The chemical problem at this site is to cover greasy side chains while accommodating the acidic groups and exposed backbone beside them. The target is a GFA family protein from Alphaproteobacteria, and the binder is an 87-residue miniprotein. Nothing here is measured: every structure and outcome is a computed prediction.

Target sequence: MTQASKAREGQDHEGGCRCGQLRFRMTTPALFTAACHCRGCQRMSGGPYSLTVAVAADRFEVTEGETVIGGLHGADIAHFHCPHCLSWVFTRPTGMDFVNIRTPMLDDPSGFTPFLETCTKDRLEGVTTTAPHSYEAFPPMEEFGDLLATYAAGPGRTG

Starting binder: GKKVLTLGGMPVKEMTEAQISVIMAFYLINEEPRPELYAALGNQSPELKKITDKYEELYEKAKTDEEKAELIKQMMKEIKEVIKRAQ

The two are predicted to dock like this:
């Protein structure tokens, strides 16, 4: 890996909830970005899809405020919200070394456009994304490693 | 075994720990239960099969979300050790 390529990694990106009380920092590179059209994501976000930027768990830190667990959650996944404004800010799958951040909660979400989109069978009419990889349900298991490697080699990983 | 351990179609030795976690979440954490994906994880090696069989049994007996969450964390720790040895 060249010196110039590594110079863009490790940049901090800040964000927070709608009311400003819950703040966070994430550090690039990201692992992937996605739009999920499933009905669950539509209901949880109140929008046409959820938007996610994922980072390794050690690249994410809550810097101000408190969280409360909300949404549809259980043993396998926890969704973290601001307790005051109820913004859904980030999600932690149980036992996993990454965090899914709601892309719109970044102060500057430009550059973290979706790399892949899933569950397009549930896409609302008239809703489109720019994602270059689009799946009616989910990526085939045998292709998922290549998707992550492609993202990791691309410019989107740093915003 | 003598077969290279893969996850998501990629040898684990070519992946970072965070990338492995993303793929593991896809195998294990689904909007609906996906027993075929759980089985596919176990079928990657005899060591992984032993782990997935163990935790399938334990998870069936668990009664609360707190117990289930702890089992998921314990299973992931054991799986990560197998993967680490394969890297």
């Amino acid at each position: 890996m060249t010196q110039a390529s590594k110079a863009r990694e490790g940049q901090d990106h800040e964000g927070g909830c709608r009311c400003g009380q819950l703040r966070f920092r994430m550090t690039t590179p990201a692992l992937f970005t996605a739009a999920c059209h499933c009905r669950g994501c539509q209901r949880m976000s109140g929008g046409p899809y959820s938007l996610t930027v994922a980072v390794a768990a050690d690249r994410f830190e809550v810097t101000e405020g408190e969280t409360v667990i909300g949404g549809l959650h259980g043993a396998d996944i926890a969704h973290f919200h601001c307790p005051h404004c109820l913004s859904w800010v980030f999600t932690r799958p149980t036992g996993m070394d990454f965090v899914n951040i709601r892309t719109p909660m970044l102060d500057d979400p430009s550059g973290f456009t979706p790399f892949l989109e899933t569950c397009t069978k549930d896409r609302l009419e008239g809703v489109t994304t720019t994602a270059p990889h689009s799946y009616e349900a989910f990526p085939p298991m045998e292709e998922f490693g290549d998707l992550l490697a492609t993202y990791a080699a691309g410019p989107g990983r740093t915003g | 075994g003598k077969k290279v351990l893969t996850l998501g179609g990629m040898p684990v030795k070519e992946m970072t720990e965070a990338q492995i976690s993303v793929i593991m979440a896809f195998y294990l954490i689904n909007e609906e239960p996906r027993p075929e994906l759980y089985a596919a994880l176990g079928n990657q090696s005899p060591e992984l099969k032993k782990i997935t069989d163990k935790y399938e049994e334990l998870y069936e007996k668990a009664k609360t979300d707190e117990e289930k969450a702890e089992l998921i964390k314990q299973m992931m720790k054991e799986i990560k050790e197998v993967i680490k040895r394969a890297q």

Each design makes one replacement in the binder and is compared with the best design so far, initially the starting sequence.

## Design 1

Problem: How does G8H, in a loop near the binder's N-terminus, fare?

Solution: It ranks far worse. Gly8 forms a backbone-to-backbone hydrogen bond with the target's Gly145, whereas histidine loses that bond and rests against the target's Met141. The close approach probably depends on glycine's small size or conformational freedom.

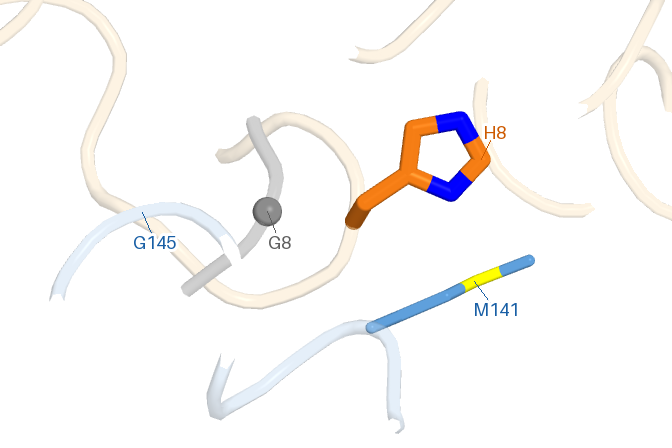
G8H is shown near Met141 and Gly145, with the old side chain gray, the new one orange and the target's residues blue. In every panel, a dashed line is a polar contact in that particular model; the text follows the consensus of the predictions, so the two can differ.

## Design 2

Problem: What follows when E17R reverses a charge in helix 1?

Solution: Predicted affinity is much lower. Glu17 sits close to the like-charged Asp97 of the target, and arginine turns that pairing into a salt bridge. However, the binder's Leu28 and Met76 lose contact with the target's Met96 and Gly95, respectively. The lost packing may outweigh the new attraction.

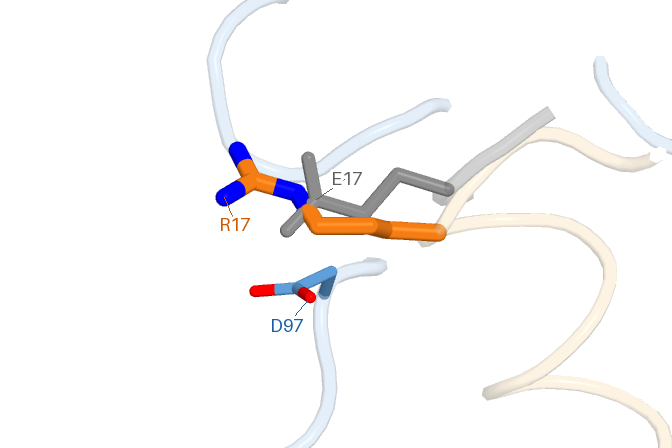
E17R is shown beside the target's Asp97.

## Design 3

Problem: G9Y puts an aromatic ring in the N-terminal loop. What is the effect?

Solution: The predicted effect is strongly negative. Gly9 only grazes the target's Met141 and Glu142. Tyrosine finds no lasting contact, and the binder adopts a different pose, suggesting that this glycine matters for the shape of the loop.

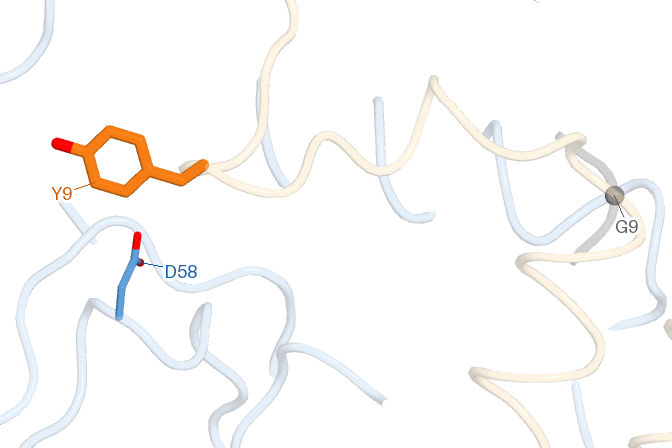
G9Y is shown near the target's Asp58, with the old binder overlaid on the new pose.

## Design 4

Problem: Does E31K, a charge reversal in the loop after helix 1, change the ranking?

Solution: The design ranks about the same and is not carried forward. Glu31 just brushes the target's Cys38, and lysine has no persistent partner. Charge appears to matter little at this edge of the interface.

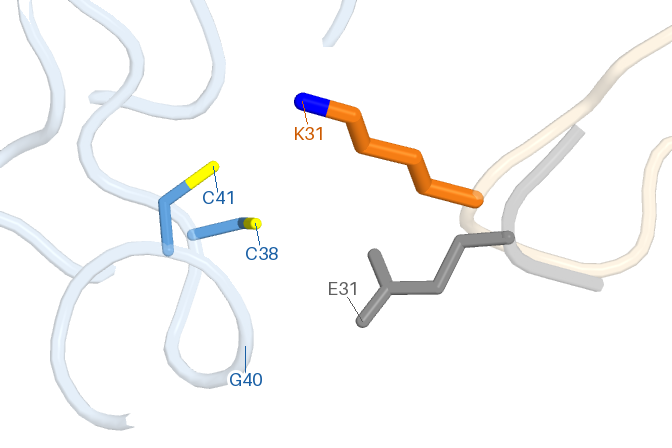
E31K is shown with the target's Cys38, Gly40 and Cys41.

## Design 5

Problem: How does the binder respond to I72P in helix 4?

Solution: It is predicted to bind far worse. Ile72 lies against the target's Ala75, Asp76 and Thr94, and proline holds none of these contacts. Contacts along helix 1 also rearrange. Proline cannot donate a backbone hydrogen bond, so it may distort the helix as well as removing a packing surface.

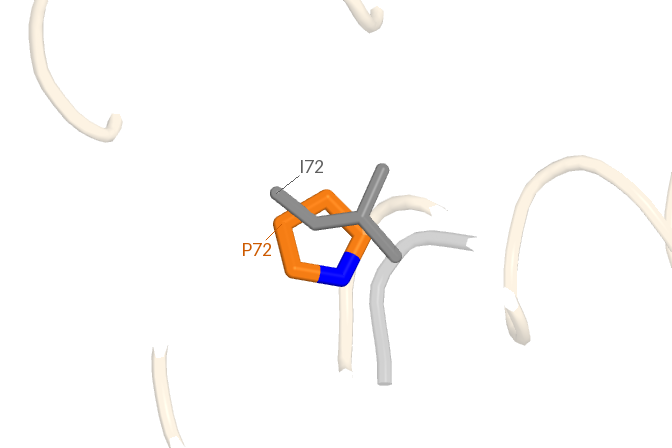
I72P is shown with the old binder overlaid on the new pose and no target residue close enough to draw.

## Design 6

Problem: What does G8V, a branched side chain in the N-terminal loop, do?

Solution: It is predicted to diminish binding sharply. Like histidine, valine trades the backbone hydrogen bond with the target's Gly145 for contact with Met141. Two quite different side chains give the same result, which strengthens the inference that this position needs glycine.

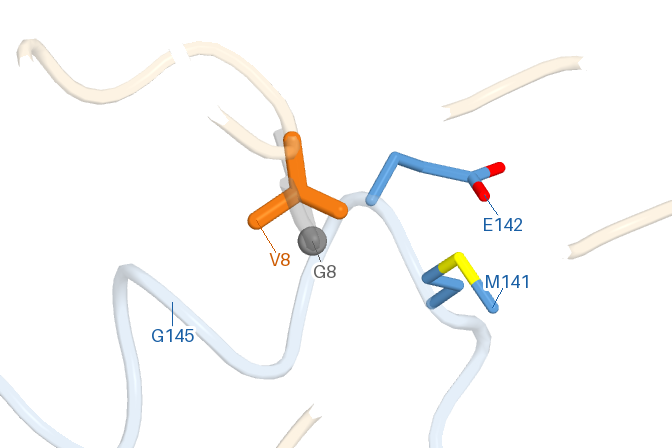
G8V is shown with the target's Met141, Glu142 and Gly145.

## Design 7

Problem: A69G removes a methyl group from helix 4. How does the design rank?

Solution: It ranks much worse. Ala69 nestles against the target's Ala75, while glycine only skims Ala75 and Thr94. The binder's Leu28 also loses the target's Met96, and its Phe26 and Leu37 lose Met141. Glycine favors helices less than alanine does, so a looser helix may compound the missing contact.

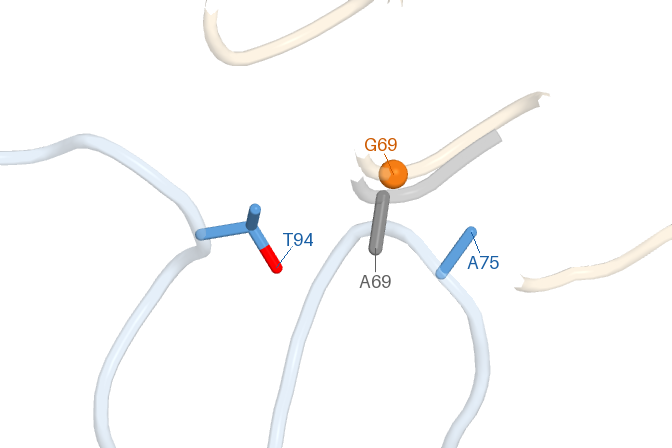
A69G is shown beside the target's Ala75 and Thr94.

## Design 8

Problem: What is the effect of M10R in the N-terminal loop?

Solution: Predicted affinity is higher, and this becomes the best design so far. Met10 lies across the target's Gly145 and Asp146. Arginine keeps both contacts, reaches Ala149 and forms a salt bridge with Asp146. Its long stem and charged tip seem to suit this acidic helix surface, even though the binder's Leu37 loses the target's Met141.

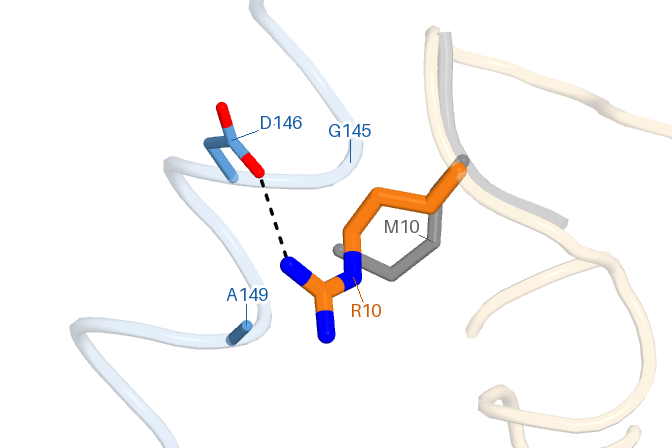
M10R is shown with the target's Gly145, Asp146 and Ala149.

## Design 9

Problem: With Arg10 now in the binder, how does E17R fare in helix 1?

Solution: The design ranks far worse. Arginine again removes the like-charge pairing with the target's Asp97, but this time hardly reaches that residue. The binder's Asp65 also loses the target's Gly74. Arg17 is thus disfavored with or without a salt bridge, for reasons the contacts do not settle.

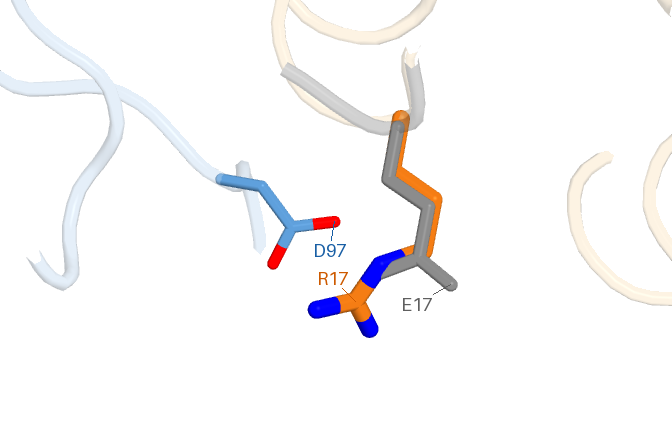
E17R is shown near the target's Asp97.

## Design 10

Problem: A25I enlarges a side chain in helix 1. What happens?

Solution: The binder is predicted to bind much worse. Ala25 fits against the target's Pro93, Met96 and Phe98. Isoleucine keeps Pro93 and Phe98 but loses Met96, and the binder's Ile29 comes away from Pro93. The surroundings are hydrophobic, yet the space is probably too tight for a branched side chain.

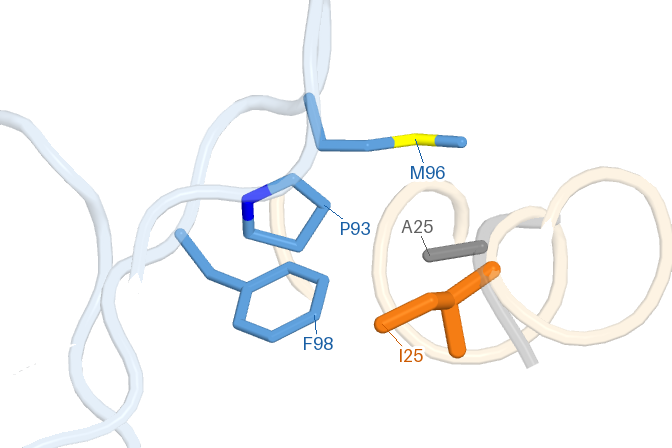
A25I is shown among the target's Pro93, Met96 and Phe98.

## Design 11

Problem: What comes of I29T, in the loop just after helix 1?

Solution: Predicted affinity is essentially unchanged, and the binder retains Ile29. Isoleucine touches the target's Asp76 and Pro93, whereas the smaller, more polar threonine touches only Asp76. The Pro93 contact appears dispensable here.

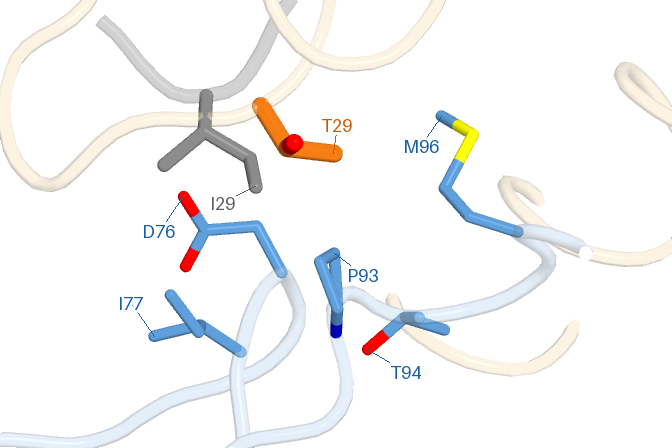
I29T is shown with the target's Asp76, Ile77, Pro93, Thr94 and Met96.

## Design 12

Problem: How does L7S, in the N-terminal loop, affect the design?

Solution: The predicted effect is large and negative. Leu7 makes only glancing contact with the target's Met141, and serine has no stable contact at all. Farther away, the binder's Ile72 loses the target's Ala75. So slight a direct contact hardly explains the result; leucine may instead support the binder's own fold.

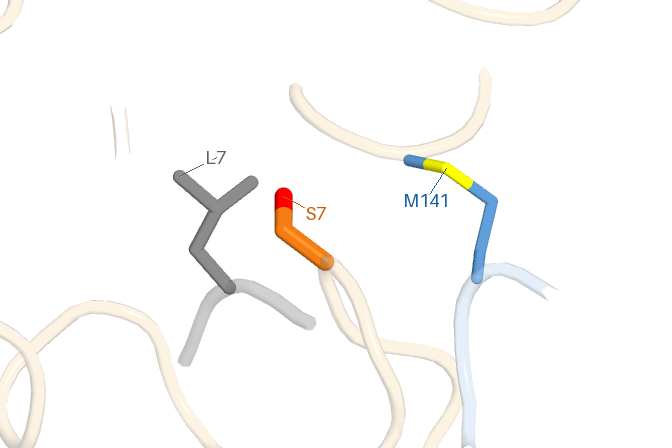
L7S is shown near the target's Met141.

## Design 13

Problem: R10I puts a hydrophobic residue back into the N-terminal loop. How does it compare?

Solution: It ranks far worse than the best design so far. Isoleucine still touches the target's Gly145 and Asp146, but gives up arginine's salt bridge with Asp146 and its reach to Ala149. The binder's Gly8 also loses its hydrogen bond with Gly145. Both length and positive charge seem useful at position 10.

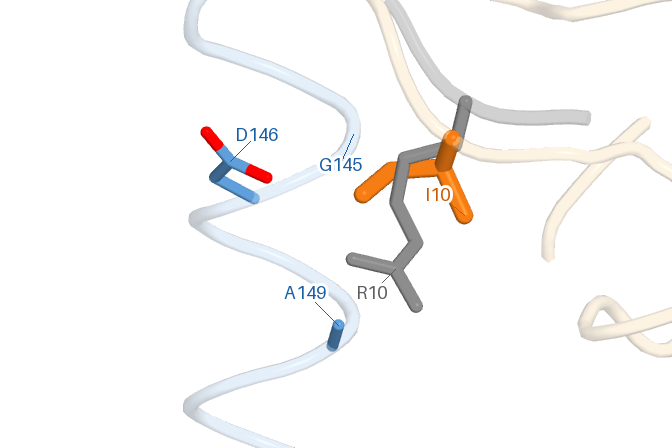
R10I is shown with the target's Gly145, Asp146 and Ala149.

## Design 14

Problem: What does A25S, which adds a hydroxyl group in helix 1, do?

Solution: It is predicted to boost binding, and the best design so far now carries M10R+A25S. Serine keeps alanine's contacts with the target's Met96 and Phe98 but drops Pro93. No new hydrogen bond to the target appears, so the contacts leave the gain unexplained. Together with A25I, the result suggests that small size matters more here than hydrophobicity.

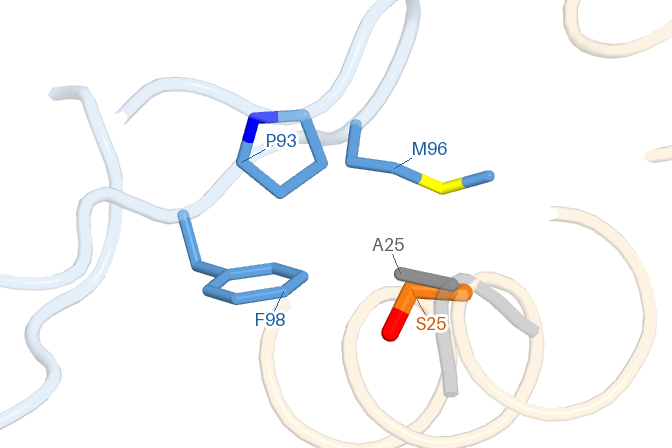
A25S is shown among the target's Pro93, Met96 and Phe98.

## Design 15

Problem: S21D introduces a negative charge into helix 1. What is the outcome?

Solution: The design is predicted to bind worse. Ser21 lies against the target's Asp97 and hydrogen-bonds to its backbone. Aspartate keeps that bond and adds contact with the target's Met96 and Phe98, but brings its own negative charge close to Asp97. Repulsion is a likely cost.

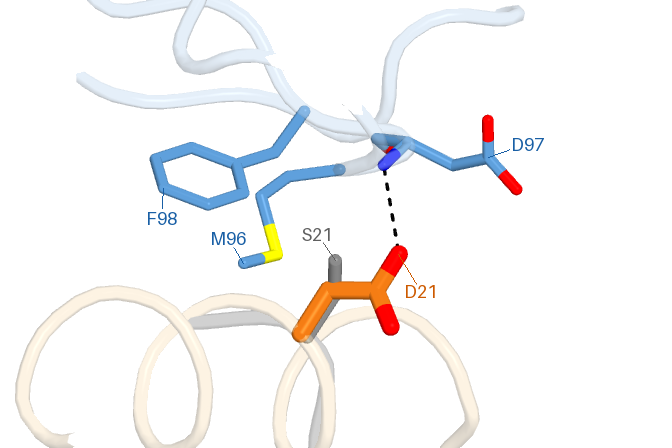
S21D is shown with the target's Met96, Asp97 and Phe98.

## Design 16

Problem: How does L28S, at the end of helix 1, fare?

Solution: Predicted affinity is far lower. Leu28 covers the target's Met96, while serine merely grazes Ile77, Pro93, Phe98 and Asn100. The binder's Tyr27 also loses the target's Met141, and its Ile29 loses Asp76 and Pro93. Leucine's hydrophobic bulk probably seats this whole end of the helix.

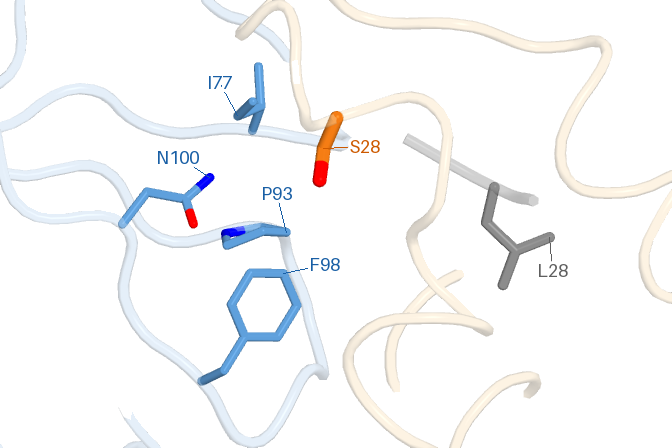
L28S is shown near the target's Ile77, Pro93, Phe98 and Asn100, with the old binder overlaid on the new pose.

## Design 17

Problem: V22A shortens a side chain in the middle of helix 1. What follows?

Solution: The replacement is predicted to diminish binding greatly. Val22 sits among the target's Phe32, Phe98, Phe144 and Leu148. Alanine keeps Phe98 and Leu148 and picks up Leu31, but loses Phe32 and Phe144. The binder's Ser21 also loses its hydrogen bond to the target's Asp97. Alanine seems too small to fill this aromatic hollow.

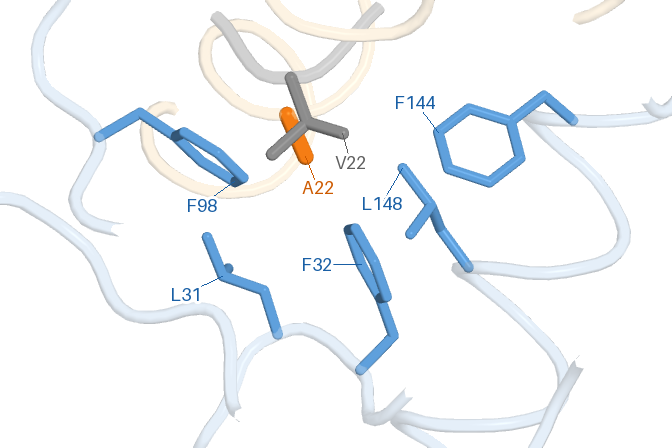
V22A is shown among the target's Leu31, Phe32, Phe98, Phe144 and Leu148.

## Design 18

Problem: What is the effect of K80H in helix 4?

Solution: The design ranks worse. Lys80 forms a salt bridge with the target's Asp97, whereas histidine makes no sustained contact. Being shorter and mostly uncharged at neutral pH, histidine is probably a poor partner for that carboxylate.

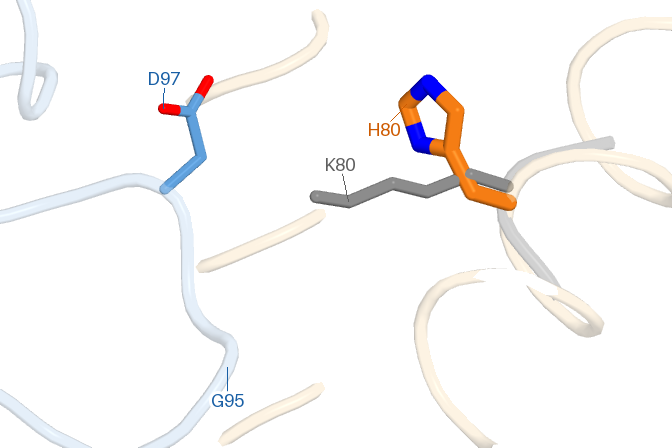
K80H is shown near the target's Gly95 and Asp97.

## What the target wants

The best design overall is M10R+A25S. It ranks better than the starting binder, and its interface is predicted with confidence.

Final binder: GKKVLTLGGRPVKEMTEAQISVIMSFYLINEEPRPELYAALGNQSPELKKITDKYEELYEKAKTDEEKAELIKQMMKEIKEVIKRAQ

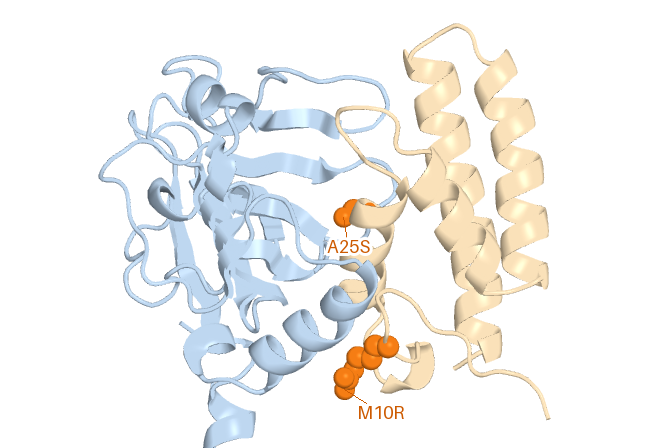
The whole final complex is shown with the target pale blue, the binder pale orange and the side chains that differ from the start as orange spheres.

The predictions favor a helix 1 whose side chains match the space available. The binder's Val22 fills the target's aromatic hollow, Leu28 covers the target's Met96, and position 25 suits a small residue, with serine preferred. The binder's Phe26 lies against the target's Phe138 and Phe144, though no replacement tests it. On helix 4, Ala69 and Ile72 are favored against the target's loops around Ala75 and Thr94.

Among polar contacts, the predictions favor the binder's Arg10 opposite the target's Asp146, and its Lys80 and neutral Ser21 beside the target's Asp97. In the binder's N-terminal loop, they favor keeping Leu7, Gly9 and Gly8, whose backbone bonds to the target's Gly145. Binder positions 29 and 31 tolerate the replacements tried.

The changes to avoid, according to these predictions, are side chains at binder positions 8 and 9, bulk at 25, shrinking 7, 22 or 28, negative charge at 21, and proline at 72 or glycine at 69. Arginine at 17 is also disfavored, however attractive the nearby acid makes it look.